Q: How does a protein of only 75 residues hold on to a surface that is greasy in some places, charged in others, and lined with exposed backbone in between? The target is a DUF3885 domain-containing protein from Clostridium, and the binder is a small helical minibinder.
Target sequence: MKIRALSKNEFKNSEFIYFSNILDGFDKYEYIQLSPTTSIYEEVEKSYIRFLEKLFNINNNKLVIDFYKNRLDDNSIKYIEDRLKYEEKKMLNKLISSGKEEDIFFEITDISYIPLLIKLNLKELFFVTFYFDKANFTLWGNYNYNFPLFSSKKENLEEIKKIAKQCSLL
Starting binder sequence: MKSFEEMRKEVEEVLDEKVLEEIKELLDAHEEFAGKEEWEEVAKQALEGLAERLKAGEDLSIVIFNGEKAFGLLD

The two are predicted to dock like this:
Amino acid sequence: MKIRALSKNEFKNSEFIYFSNILDGFDKYEYIQLSPTTSIYEEVEKSYIRFLEKLFNINNNKLVIDFYKNRLDDNSIKYIEDRLKYEEKKMLNKLISSGKEEDIFFEITDISYIPLLIKLNLKELFFVTFYFDKANFTLWGNYNYNFPLFSSKKENLEEIKKIAKQCSLL
Amino acid sequence: MKSFEEMRKEVEEVLDEKVLEEIKELLDAHEEFAGKEEWEEVAKQALEGLAERLKAGEDLSIVIFNGEKAFGLLD
């Protein structure tokens, strides 16, 4: 199954770096602020897609997102879909229809979803957080292309900075 | 450089009263974050272009959700 809903207990029992308040994240974890070297949207989009694909591979070809689909009403869904390409709209509809209405956390094993998820964040259409348990990173979607990246291990950040620079995100 | 309070006033001047009532709690929460030194720039990012996006037809529910999500104000 390409998209699998996780219960809150299943998510909590896994080794994800999780915090509800971003200040707690900055206080408790090692972090860097990703910052694209350009303001040209298409270049920023390619940079983040490339970066996320590398993390996906490091994380055994999977990631988990929090997708608060219960915060979407019909008008919000239409607003988002009107700003997506046909294939992206189809993938969004599959994500919305996955699991139960109250489900928030989704494991994704199909790398082709990364472009959609990056666009949702970069276009500020609907923020999602990316969780990578094996790679030990959490990437927090945020405004103006500046996504904070957290890890519990300083050495992980030193290695990931090299990858981020290669992707023009540092 | 504009403060968060100056940016907030600019946004409030161009939005109608109904919209302002719906986003007041969000803006108050962001202002509290802005009062903490290194968080002011993050809070300003949430305001950057907000009025223009709302005028261009950005969905209010999305604006509120993104603002809450970005700072971890969701339960």

A: It has to meet each kind of surface with matching chemistry. The target offers Leu23, Phe26, Tyr79 and Phe127 as greasy or aromatic surface, Asp66, Arg71 and Glu124 as charges, and strand and loop backbone that can hydrogen-bond. In the starting model, the binder's helix 4 runs through the middle of this site, with helix 3 and the loops around it. No measured affinities lie behind any of this: structures and outcomes alike are computed, and whether any design really binds is unknown. The starting binder is the first reference.

Q: Take Gly57 to Phe first. Gly57 sits in the loop before helix 4 and makes only marginal contact with the target's Tyr79. What does a large aromatic ring do there?

A: This design is predicted to weaken binding, so Gly57 stays. Phe57 finds no lasting contact with the target, not even with Tyr79. A likely reason is that a bulky greasy side chain without a partner gains nothing to offset being left exposed.

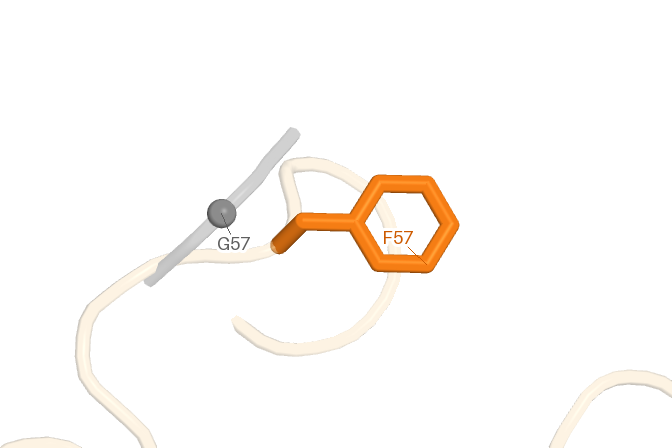
Gly57 to Phe, with the old side chain in gray, the new one in orange and the old binder laid onto the new pose; no target residue is close enough to be drawn. Only one of the repeated predictions is pictured each time, with dashes for its possible hydrogen bonds; a bond that most other predictions lack is treated as absent in the text.

Q: Near the binder's end, Leu74 rests against the target's Tyr68. What about Leu74 to Phe?

A: Predicted affinity is essentially unchanged, and the reference keeps Leu74. Phe74 lies against Tyr68 just as leucine did, and the backbone of the binder's Ala70 picks up a hydrogen bond to Asn142. Either greasy side chain seems to suit the tyrosine.

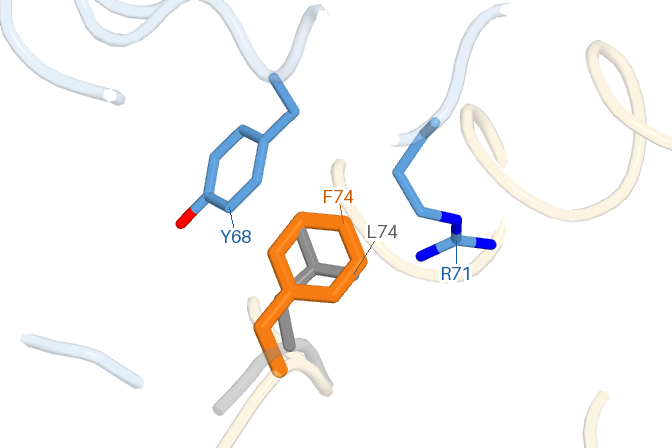
Leu74 to Phe, with the target's Tyr68 and Arg71.

Q: Val42 is on helix 3, where it only grazes the target's Asn142. The mutation is Val42 to Met.

A: The design is superior by the score and becomes the new reference. Met42 reaches the target's Ile22, and Ala70 again gains a backbone hydrogen bond to Asn142. The longer, flexible, greasy side chain probably helps by covering a greasy residue that valine leaves alone.

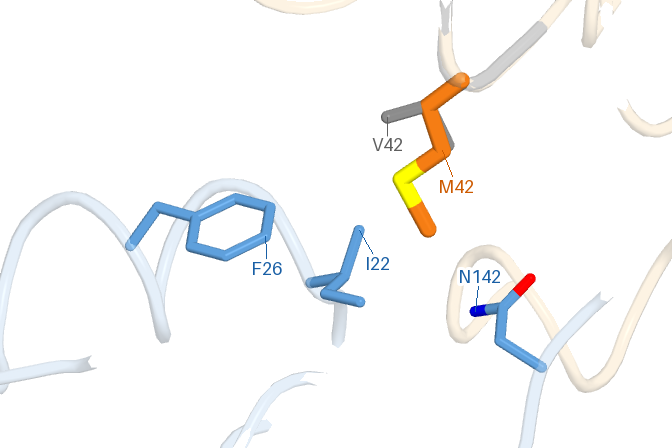
Val42 to Met, with the target's Ile22, Phe26 and Asn142.

Q: Lys69, on helix 4, is busy. Its side chain forms a salt bridge with the target's Asp66, hydrogen-bonds to Thr129 and lies along Tyr68 and Phe127, while its backbone hydrogen-bonds to Trp140. Lys69 to Arg keeps the positive charge. Is that enough?

A: Not according to the prediction: the mutation is computed to be unfavorable, and lysine remains. Arg69 keeps the salt bridge and both hydrogen bonds, but exchanges its contact with Tyr68 for one with Trp140. Elsewhere, Gln45 loses Asn144, and Ala70 loses both Phe127 and its hydrogen bond to Asn142. Perhaps the bulkier arginine fits less well in this crowded spot.

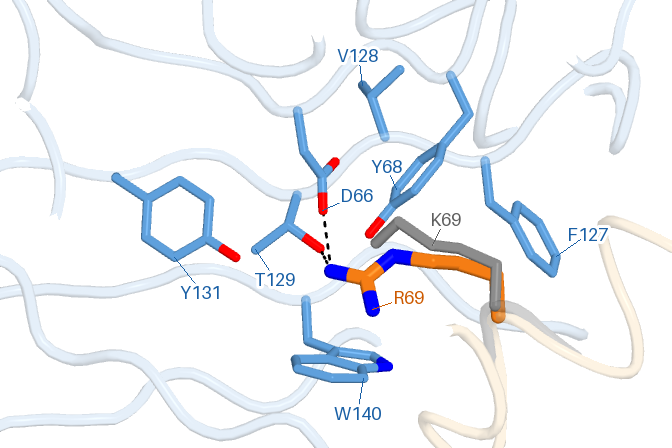
Lys69 to Arg, with the target's Asp66, Tyr68, Phe127, Val128, Thr129, Tyr131 and Trp140.

Q: Lys36 sits in the loop after helix 2 and lies against the target's Leu23. Lys36 to Leu would put a greasy side chain beside a greasy residue.

A: Even so, predicted affinity falls, and Lys36 is kept. Leu36 still touches Leu23. Glu58 and Ser61 gain hydrogen bonds to Tyr79 and Ser76, while Gln45 loses its contact with Asn144 and Ala70 its hydrogen bond to Asn142. With gains and losses this mixed, the contacts don't settle the reason.

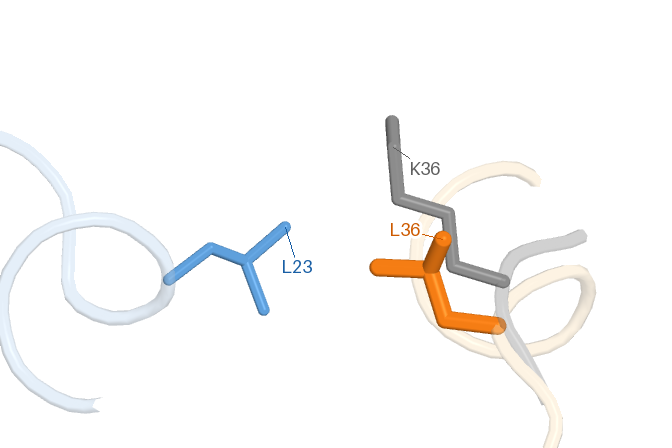
Lys36 to Leu, with the target's Leu23.

Q: On helix 3, Glu48 hydrogen-bonds to the target's Asn144. Glu48 to Asp keeps the charge on a shorter side chain. Does the length matter?

A: It makes little difference to the prediction, which puts the two about level; the reference retains Glu48. Asp48 comes near Asn144 without holding the hydrogen bond, presumably because it is shorter. That bond seems to contribute little to the predicted strength.

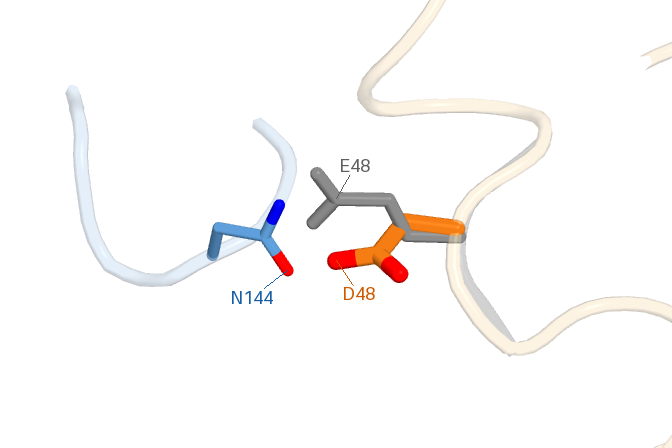
Glu48 to Asp, with the target's Asn144.

Q: Next to it, Gly49 has no side chain and no steady contact with the target. What happens with Gly49 to Ser?

A: This one is predicted to strengthen binding, and Ser49 enters the reference. The new side chain hydrogen-bonds to the target's Glu124 and rests against Tyr143. Nearby, the binder's Arg53 also touches Glu124 and hydrogen-bonds to the backbone of Lys123, and Ser61 gains a hydrogen bond to Ser76. A small polar group beside a charged residue is a plausible source of the gain.

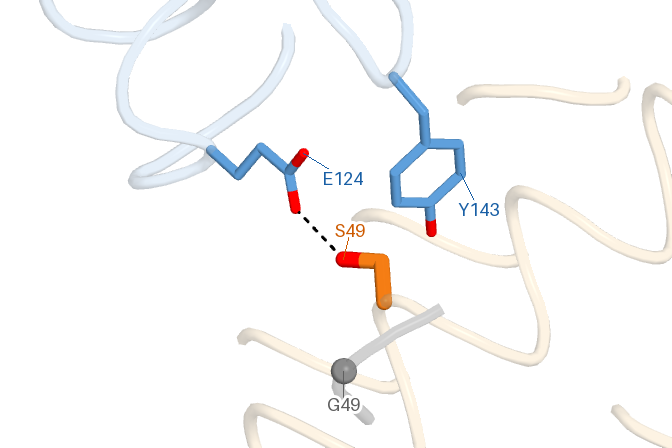
Gly49 to Ser, with the target's Glu124 and Tyr143.

Q: Phe65, on helix 4, sits among the target's Tyr68, Arg71 and Phe126. Phe65 to Tyr adds one hydroxyl to the ring.

A: By the score, the design is neither superior nor inferior, so Phe65 stays. Tyr65 keeps all three neighbors, adds Phe127 and hydrogen-bonds to that residue's backbone. The aromatic ring common to both versions may be what counts here, with the extra hydrogen bond adding no visible benefit.

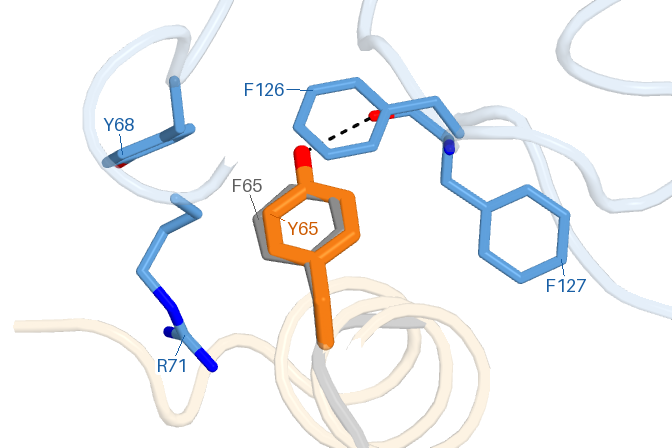
Phe65 to Tyr, with the target's Tyr68, Arg71, Phe126 and Phe127.

Q: Gln45, on helix 3, now makes only light contact with the target's Asn144. Would the shorter amide do better, in Gln45 to Asn?

A: Predicted affinity stays where it was, and glutamine is retained. Asn45 sits more firmly against Asn144, and the backbone of Asn66 gains a hydrogen bond to Tyr143. Both side chains are polar amides, which may be why the swap matters so little.

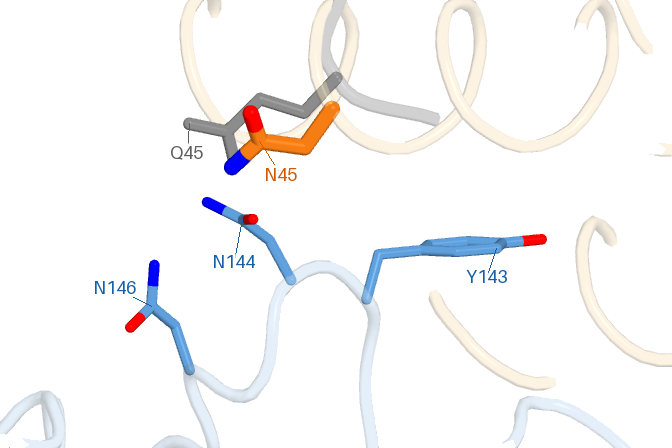
Gln45 to Asn, with the target's Tyr143, Asn144 and Asn146.

Q: Back to position 42. In the present reference, Met42 lies loosely near the target's Ile22, Phe26 and Asn142. What does Met42 to Val do, now that Ser49 is in place?

A: The mutation is computed to be unfavorable, so methionine stays. Val42 has no steady contact with the target. This agrees with the earlier comparison at this position: the shorter side chain probably can't cover the greasy surface around Ile22.

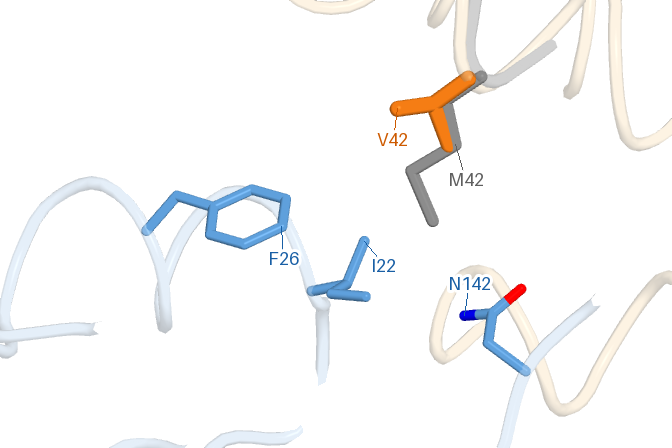
Met42 to Val, with the target's Ile22, Phe26 and Asn142.

Q: Asp59, in the loop before helix 4, hydrogen-bonds to the target's Ser76 and lies against Ser76 and Tyr79. It is also close to the target's Asp73, which carries the same negative charge. Asp59 to Ser removes that clash of charges. Does it pay?

A: The prediction says no: the design is inferior by the score, and Asp59 remains. Ser59 keeps the hydrogen bond to Ser76 but loses the closer contact with Ser76 and Tyr79. That lost contact may outweigh any relief from the repulsion.

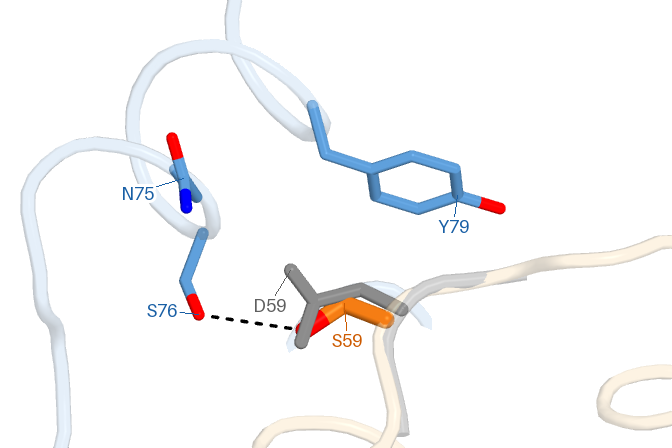
Asp59 to Ser, with the target's Asn75, Ser76 and Tyr79.

Q: Trp39, in the loop leading to helix 3, covers the target's Leu23 and Phe26. Trp39 to Ala removes nearly all of that side chain.

A: Predicted affinity rises, and Ala39 joins the reference. Ala39 itself has only faint contact with Leu23. Around it, though, the binder's Phe33 now reaches Asn21 and Glu38 lies against Phe26. Those neighbors may make up for part of the loss, but the contacts don't fully explain why the smaller residue comes out ahead.

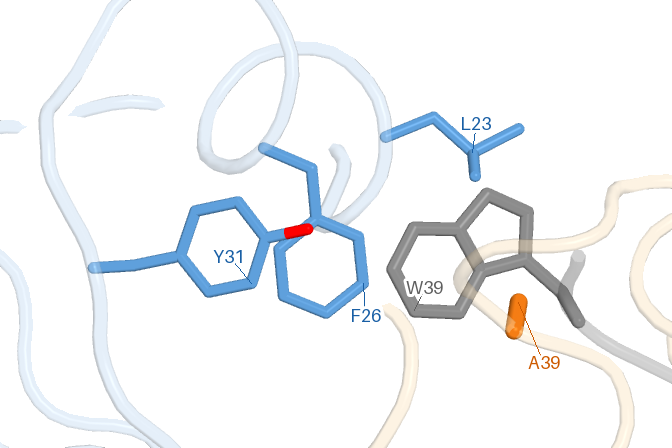
Trp39 to Ala, with the target's Leu23, Phe26 and Tyr31.

Q: Lys69 again, with the same salt bridge to Asp66, hydrogen bonds to Thr129 and Trp140, and contacts with Tyr68 and Phe127. This time the mutation is Lys69 to Leu, which gives up the charge.

A: This is predicted to weaken binding by a large margin, and Lys69 stays. Leu69 touches Tyr68, Phe127 and Val128, but the salt bridge and both hydrogen bonds are gone. Ala70 and Phe71 also lose contacts, with Asn142 and Ile22. The likeliest reason is that Asp66 is left without a positive partner, which greasy contact can't replace.

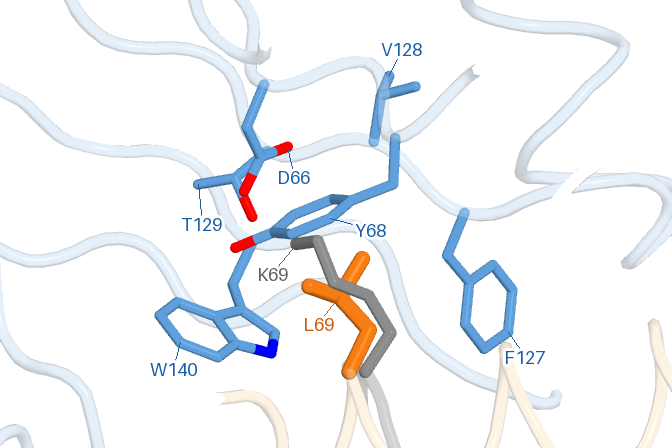
Lys69 to Leu, with the target's Asp66, Tyr68, Phe127, Val128, Thr129 and Trp140.

Q: Asn66, on helix 4, hydrogen-bonds through its side chain to the backbone of the target's Glu124 and Phe127, and also lies against Phe127. Asn66 to Met offers more greasy surface.

A: The design is inferior by the score, and asparagine is kept. Met66 does touch more of the target, from Glu124 through Phe127, and its backbone hydrogen-bonds to Tyr143. But its side chain can't form asparagine's hydrogen bonds, and Arg53 loses its salt bridge with Glu124. Lost polar pairing is the probable cause, though the two changes can't be separated.

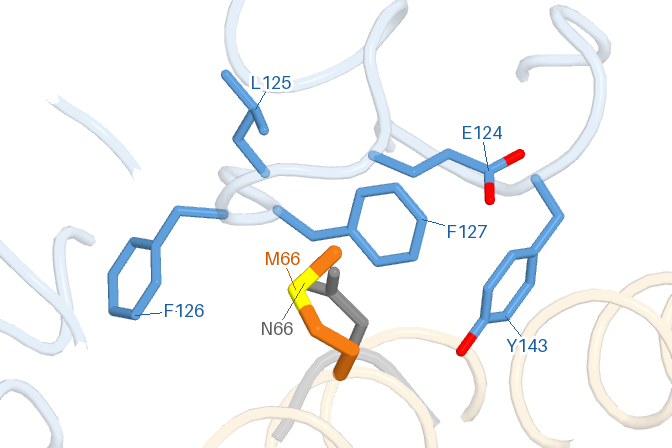
Asn66 to Met, with the target's Glu124, Leu125, Phe126, Phe127 and Tyr143.

Q: Ser49 hydrogen-bonds to the target's Glu124 and rests against Tyr143. What does Ser49 to Gly do, now that Ala39 is present?

A: Predicted affinity falls, and serine remains in the reference. Gly49 has no steady contact with the target. Arg53 loses its hydrogen bond to the Lys123 backbone and some of its contact with Glu124, and Glu58 loses a hydrogen bond to Tyr79, although Glu48 regains one to Asn144. As before, the small hydroxyl appears to be worth having beside Glu124.

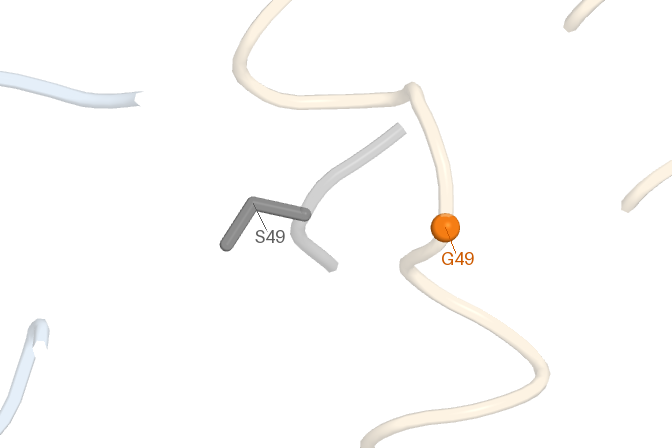
Ser49 to Gly, with the old binder laid onto the new pose; no target residue is close enough to be drawn.

Q: Which design stands at the end?

A: The best is the reference carrying Met42, Ser49 and Ala39, and it is predicted to bind far more strongly than the starting binder.
Best binder sequence: MKSFEEMRKEVEEVLDEKVLEEIKELLDAHEEFAGKEEAEEMAKQALESLAERLKAGEDLSIVIFNGEKAFGLLD

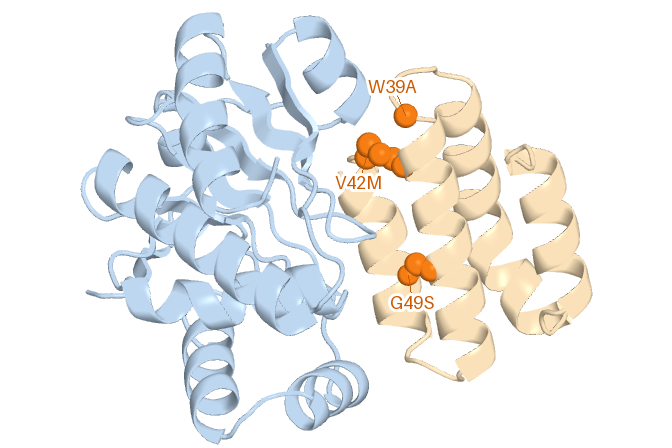
The whole complex, with the target in pale blue, the binder in pale orange and the side chains that differ from the start as orange spheres.

Q: What, then, does this target want from a binder?

A: The predictions favor a polar core on helix 4 with greasy contacts around it. Position 69 needs lysine: arginine is predicted to be worse and leucine far worse, so charge matters but isn't sufficient. Position 66 favors asparagine, which can hydrogen-bond to exposed backbone, over greasy methionine. An aromatic ring suits position 65, with or without a hydroxyl.

On helix 3, position 42 favors a long, greasy methionine over valine, and position 49 a small polar serine over glycine; both preferences hold in two different backgrounds. Positions 45 and 48 tolerate a shorter side chain of the same character. In the loops, Asp59 is favored over serine despite the nearby Asp73, and position 74 accepts either leucine or phenylalanine.

What to avoid is adding greasy bulk for its own sake. Phe57 finds no partner, Leu36 does worse than lysine beside the same Leu23, and Trp39 does worse than alanine, for reasons the contacts leave partly open. Other modelled contacts, such as Glu68 with the target's Arg71 and Ile62 with Tyr79 and Ile80, look sensible, but no mutation tests them here.